The target is a DUF1643 domain-containing protein from Robertkochia marina: MTSGTWIYERSPSNRFRYALGYPGKNMLGVIGANPSTAAPGHPDRTVTRIEKFSKYWGYDGWVIFNLSPRIATHPNTLPAHLSSTVNKYNLTLIAQVLKQYPIRRLWAAWGDIIEKRAYLYKSCRQISGISECTTLEWLQLQPHTKKGHPRHPLYASSKSTLMSFNISTYSSHLKSGLSSENKPYL

The starting design is a 66-residue minibinder: MFKFFKKKPKNDKEKDKAAQALLEFFKKNPDMSAKEFNKDGFAKAPEAVRKRFLKLLKKYVDKETQ

Modelled complex:
Amino acid sequence: MTSGTWIYERSPSNRFRYALGYPGKNMLGVIGANPSTAAPGHPDRTVTRIEKFSKYWGYDGWVIFNLSPRIATHPNTLPAHLSSTVNKYNLTLIAQVLKQYPIRRLWAAWGDIIEKRAYLYKSCRQISGISECTTLEWLQLQPHTKKGHPRHPLYASSKSTLMSFNISTYSSHLKSGLSSENKPYL
Amino acid sequence: MFKFFKKKPKNDKEKDKAAQALLEFFKKNPDMSAKEFNKDGFAKAPEAVRKRFLKLLKKYVDKETQ
Repeated sequence: MTSGTWIYERSPSNRFRYALGYPGKNMLGVIGANPSTAAPGHPDRTVTRIEKFSKYWGYDGWVIFNLSPRIATHPNTLPAHLSSTVNKYNLTLIAQVLKQYPIRRLWAAWGDIIEKRAYLYKSCRQISGISECTTLEWLQLQPHTKKGHPRHPLYASSKSTLMSFNISTYSSHLKSGLSSENKPYL
Repeated sequence: MFKFFKKKPKNDKEKDKAAQALLEFFKKNPDMSAKEFNKDGFAKAPEAVRKRFLKLLKKYVDKETQ
């Protein structure tokens, strides 16, 4: 049940959703891979699980951000490139929401989807370098994927627990993520 | 080094002017990383300036991606 103003940042064209959340006094931040169809009061499967996990773990609010803000029901349809302007706005919005709301922990939840596009690796490093993100505790669901990525909410049991996620170590082992078609913008 | 905020803007007009300056800086520096942009600029701006800037930035981004 929600009561109060939703956090909901999207493009008018509905091609991008930068943030979706339900404010509270003790909020869990979530970093997913890319948004799908969820909107205020209309959760998709991923948001439904995020709501349930957040409540179970004792949070009274949550907000989801993504490595890419591009809406795609299937990650294979993500574009080959992410606009640098869109990426910079995504990162700036994440920083602002983290300053504005009482979010003290970040749940890494992008799964193996991060491997779908080189710019997802770069976005991950860029998000982890946001000043607010360097002071927050990062968490992941146990266990990580066989490929070593933090587990997506759809692929965990309802009884899974959060544990510390060493974003610095994780990020140091990612490929550079640079390609001739994408440049880092941070 | 980007240093817009040695003095805090004292009224709405100065806050709007500061937000517009951040947008102009963003537009003129397309290759600047978000880390560099945030180091002494956006992250250190007063909250009222940051909120104004985000509204301007979103309008710009939405136009660029229509």

The site centers on a target helix bearing T85, V86, K88, Y89, L91, T92 and Q96, next to target R10, P12, R15 and F16. The binder meets it mainly through helix 3. All structures and outcomes here are model predictions, not laboratory measurements. Each variant is compared with the template, the best design so far.

## Variant 1

What does L57F/T65N do? In helix 3, L57 packs against target Y89 and T92, while T65 touches target F16 and makes a backbone hydrogen bond with target R15.

Result: Computed binding goes up, and this becomes the template. F57 lies against target K88 and Y89. N65 keeps the backbone bond, hydrogen-bonds to target S83 and T85, and touches target V86. The ring may add packing and the amide may suit those hydroxyls, but neither mutation is tested alone.

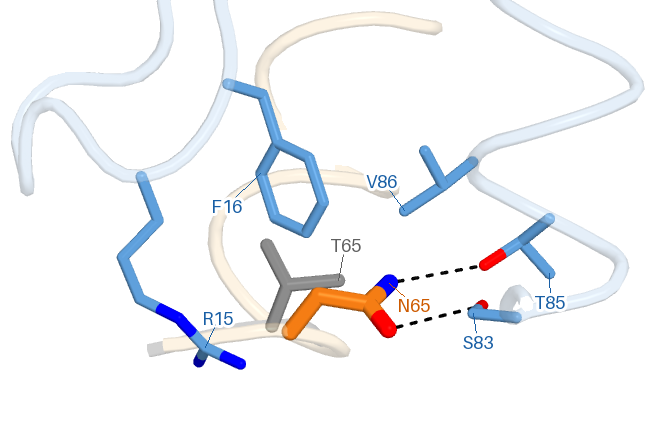
T65N near target R15, F16, S83, T85 and V86, with the old side chain gray, the new one orange and target residues blue. In every panel, a dashed line is a polar contact in that particular model; a bond that most other predictions lack is treated as absent in the text.

## Variant 2

How does N38H/K51L fare? N38, in helix 2, has no steady target contact, and K51, in helix 3, only grazes target Q96 and Q100.

Result: The predicted effect is strongly positive, and both mutations join the template. H38 reaches target I130 and hydrogen-bonds to target E132, while L51 packs against target Q96. Two little-used positions now engage the target, which may explain their joint gain.

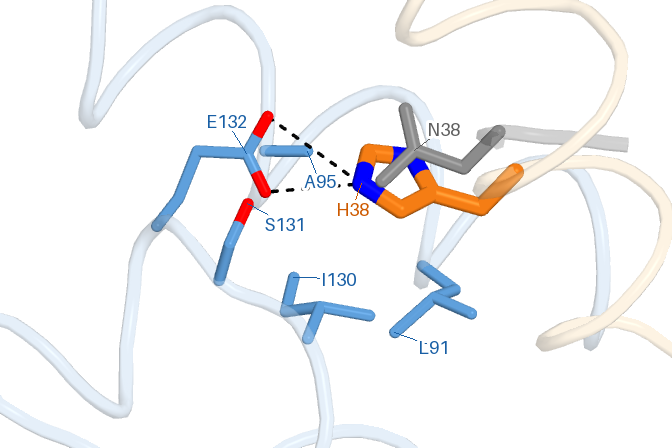
N38H near target L91, A95, I130, S131 and E132.

## Variant 3

What about F26D/N65M? F26, in helix 1, rests on target T85 and K88, and N65 hydrogen-bonds to target S83 and T85.

Result: The pair is expected to hurt and is dropped. D26 forms a salt bridge with target K88 but leaves T85. M65 packs against target F16, S83 and V86, without the amide's hydrogen bonds. The new charge pair apparently cannot make up for losing the ring, the amide or both.

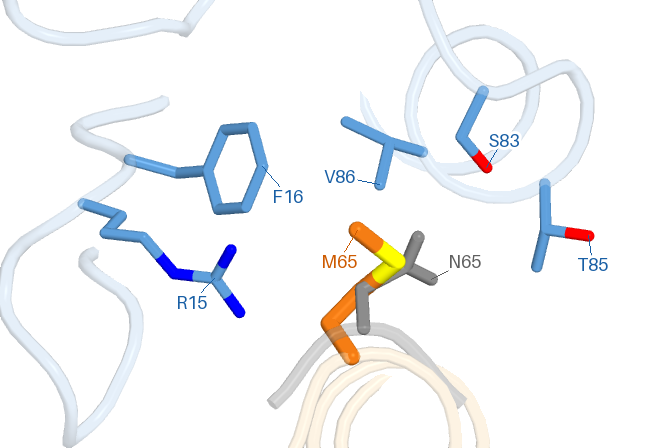
N65M near target R15, F16, S83, T85 and V86.

## Variant 4

Does K15Q matter? Binder K15, in helix 1, makes no lasting contact with the target.

Result: Computed binding is essentially unchanged, so the template stays. Q15 makes no lasting contact either, suggesting this charge matters little to the interface.

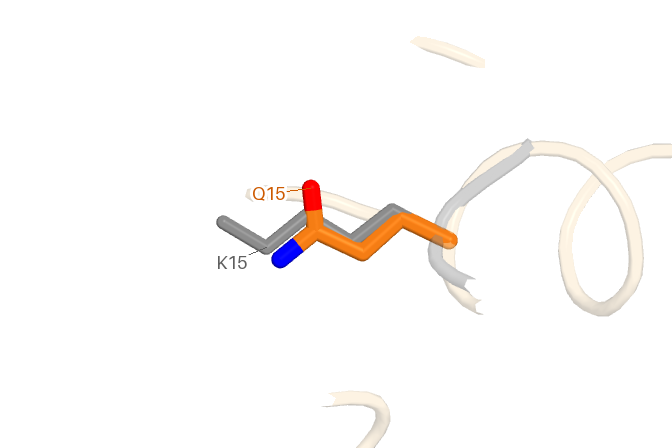
K15Q, with no target residue close enough to draw.

## Variant 5

What follows from F26S/K58R? F26 covers target T85 and K88. K58, in helix 3, packs against target Y89 and hydrogen-bonds to the target R10 backbone.

Result: Computed binding goes down, and the template stands. R58 keeps the lysine's contacts, adding a salt bridge to target E9 and a hydrogen bond to target Y89. However, S26 hardly reaches target K88, which also loses its backbone bonds with binder P30 and M32. Losing the ring is the likelier cause, though it is not isolated.

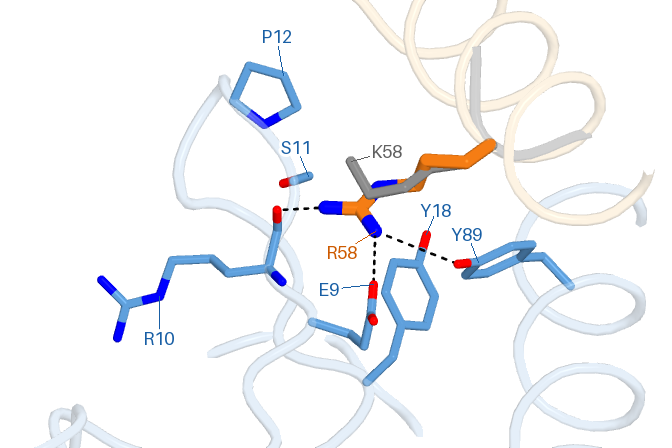
K58R near target E9, R10, S11, P12, Y18 and Y89.

## Variant 6

What is the effect of M32F? M32, in the loop before helix 2, makes a backbone hydrogen bond with target K88.

Result: The predicted effect is negative, so M32 stays. F32 keeps the bond, but binder A34 leaves target K88, and H38 moves from target I130 and E132 to L91 and T92. The ring may nudge helix 2, though these contacts do not clearly explain the decline.

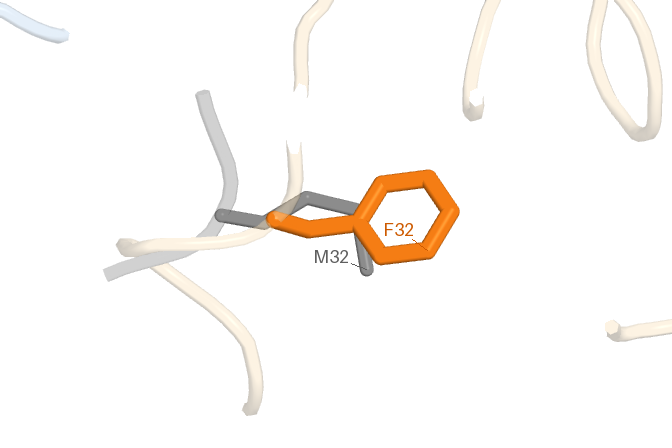
M32F, with no target residue close enough to draw.

## Variant 7

How does A34M/F42Y compare? A34, in helix 2, touches target K88, and loop residue F42 packs against target T92 and Q96.

Result: Computed binding holds about level, and neither mutation is kept. M34 extends to target L91, and Y42 hydrogen-bonds to target Q96. Losses elsewhere, including binder F26's contact with target T85, may offset these additions.

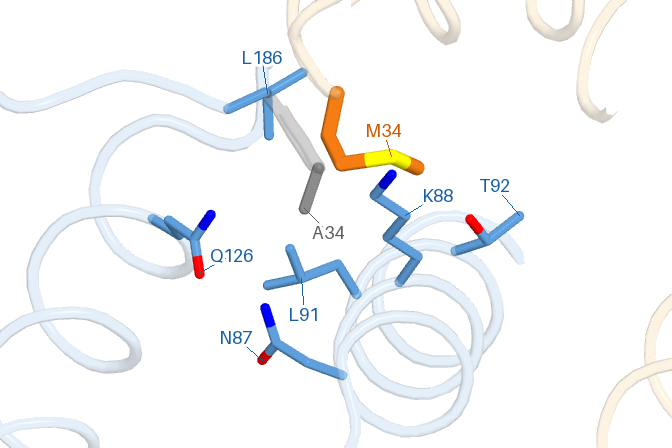
A34M near target N87, K88, L91, T92, Q126 and L186.

## Variant 8

What happens with A34D/H38I? A34 sits against target K88, while H38 touches target I130 and hydrogen-bonds to target E132.

Result: The predicted effect is roughly neutral, leaving the template as it is. D34 gains a salt bridge to target K88 and a hydrogen bond to target Q126, while I38 packs against target L91. Either the changes offset each other or the E132 bond is worth little.

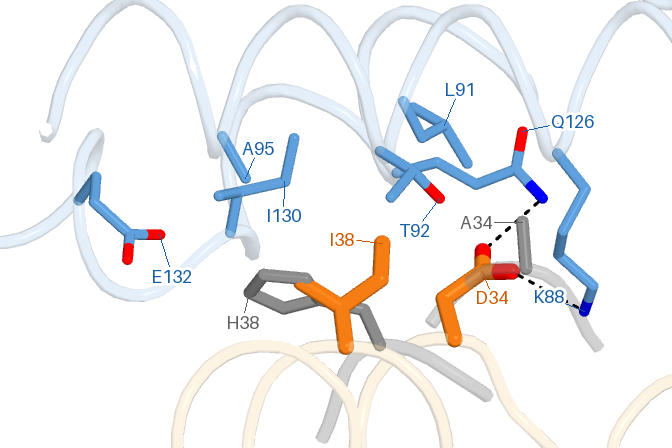
A34D/H38I near target K88, L91, T92, A95, Q126, I130 and E132.

## Variant 9

What does D62P/Q66A do? D62, late in helix 3, touches target P12, and the terminal Q66 makes a backbone hydrogen bond with target R15.

Result: Computed binding goes down sharply, and the pair is discarded. The binder cannot be placed on the target with confidence. Proline lacks the backbone NH that a helix needs, so it probably distorts the stretch carrying binder V61 and N65, although Q66A may contribute.

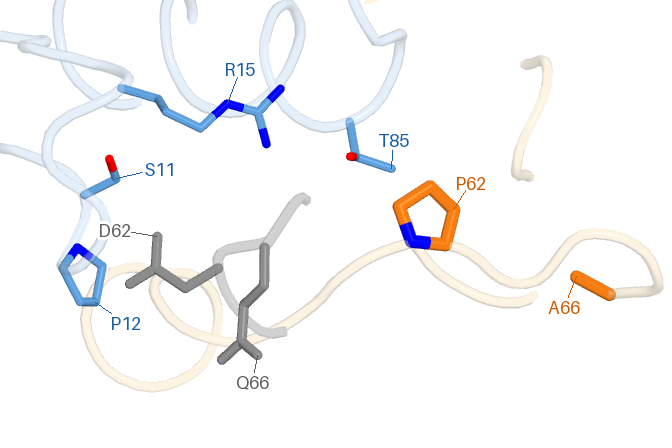
D62P/Q66A, laid onto the template's pose, near target S11, P12, R15 and T85.

## Variant 10

How does N29E/R50W fare? Loop residue N29 brushes target K88. R50, in helix 3, hydrogen-bonds to target Q96 and lies near the like-charged target K99.

Result: These mutations are expected to hurt badly and are not kept. The binder shifts position: W50 lands on target P12, E29 has no steady partner, and F26 leaves target T85 and K88. Any relief of charge repulsion seems outweighed, perhaps because tryptophan cannot fill arginine's role beside Q96.

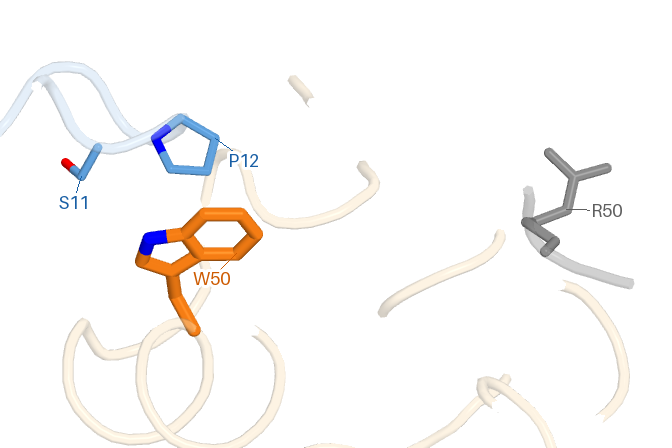
R50W near target S11 and P12, with the old binder laid onto the new pose.

## Variant 11

What about F37Q/E47L? F37, in helix 2, only skims target T92, and E47, in helix 3, does the same at target Q96.

Result: The predicted effect is strongly negative, so the template is retained. Both new residues remain marginal to the interface, yet binder F26, A34 and H38 lose contact with target T85, K88 and I130, respectively. F37 may support the binder's own fold, but E47L could share the blame.

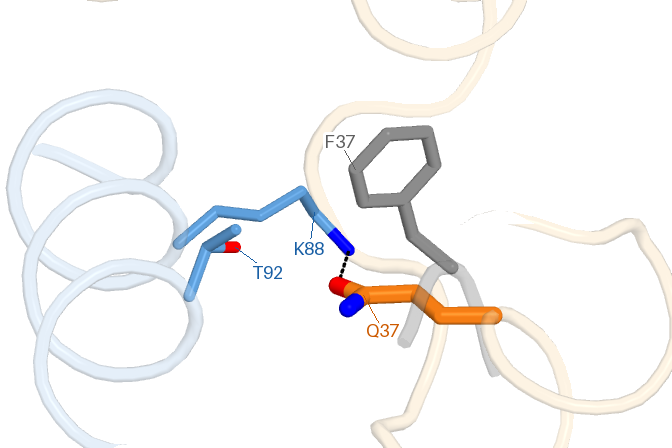
F37Q near target K88 and T92.

## Variant 12

What follows from A34R/K58N? A34 touches target K88, while K58 lies along target Y89 and bonds to the target R10 backbone.

Result: Computed binding goes down steeply, and both mutations are dropped. No reliable bound arrangement emerges. Arginine may repel target K88, and asparagine is probably too short to reach target R10. Either could be responsible.

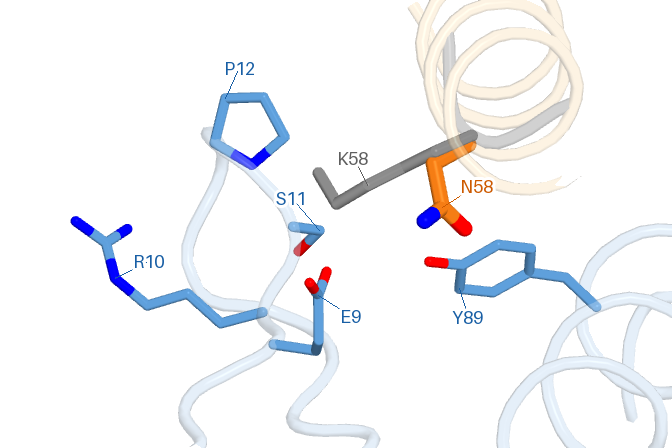
K58N, laid onto the template's pose, near target E9, R10, S11, P12 and Y89.

## Variant 13

Does F53Y make a difference? F53, in helix 3, has only glancing contact with target T92.

Result: The added hydroxyl is expected to hurt, so F53 stays. Y53 still just grazes target T92, while binder H38 leaves target I130 and L54 gains target L93. These contacts explain little; the hydroxyl may fit poorly within the binder.

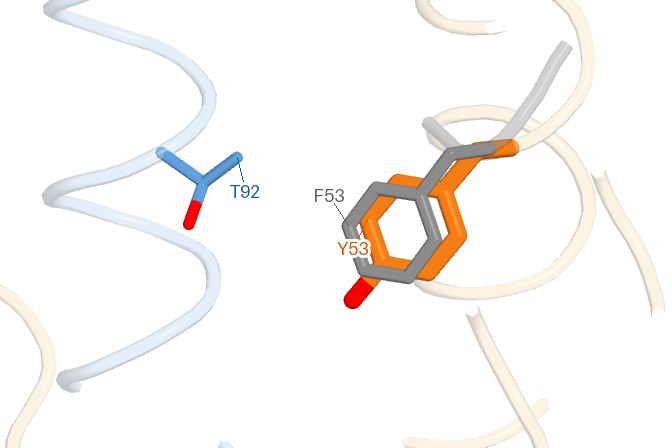
F53Y near target T92.

## Variant 14

How does H38W/L54F compare? H38 meets target I130 and E132, and L54, in helix 3, packs against target Y89, T92 and Q96.

Result: The predicted effect is large and negative, and the template is unchanged. W38 adds target T92 and A95, and F54 adds target L93, but binder A34 and L51 lose target K88 and Q96, respectively. The bulkier rings may crowd the interface and displace their neighbors.

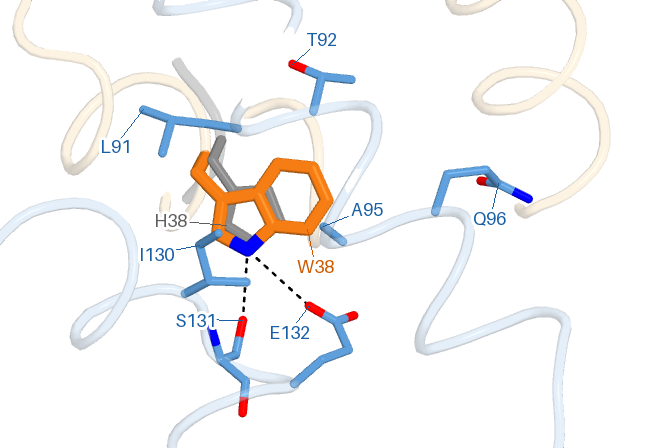
H38W near target L91, T92, A95, Q96, I130, S131 and E132.

## Variant 15

What is the effect of A18V? Binder A18, in helix 1, has no steady contact with the target.

Result: Computed binding goes up, and V18 is kept, though it has no steady contact either. Binder H38 moves from target I130 and E132 to pack against target L91 and T92, hydrogen-bonding to T92. A similar move accompanies the decline with M32F, so it does not explain the gain. Valine may instead improve the binder's internal packing.

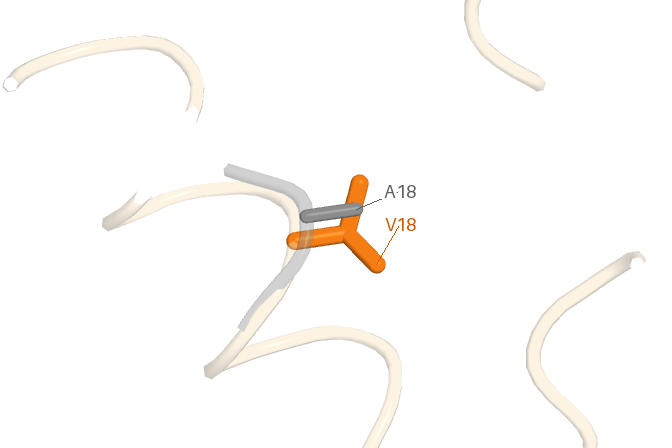
A18V, with no target residue close enough to draw.

## What the target wants

The best design carries A18V/N38H/K51L/L57F/T65N, with a confidently predicted interface and computed binding far above the start: MFKFFKKKPKNDKEKDKVAQALLEFFKKNPDMSAKEFHKDGFAKAPEAVRLRFLKLFKKYVDKENQ

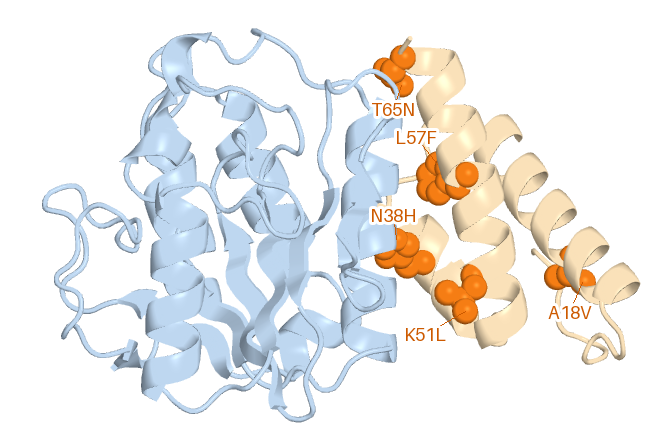
The final complex, with the target pale blue, the binder pale orange and side chains that differ from the start as orange spheres.

The predictions favor a hydrophobic face along the target helix from T85 to Q96, supplied by binder F26, F42, L51, L54, F57 and V61. Around it they favor polar groups with the reach to find partners: binder R50 for target Q96, K58 for the target R10 backbone, and N65 for target S83 and T85. Binder P30 and M32 hold target K88 through backbone bonds, and H38 sits at target L91 and T92. Binder position 34 accepts alanine, methionine or aspartate in the combinations tried.

Away from the main contacts, the predictions favor binder V18, retaining the M32 and F53 side chains, and probably retaining F37. With the caution that these come from paired mutations, they disfavor small polar residues at binder position 26, proline in helix 3, tryptophan at 50, bulkier rings at 38 and 54 together, and arginine at 34 with a shortened side chain at 58. An added salt bridge or broader packing does not by itself promise stronger predicted binding.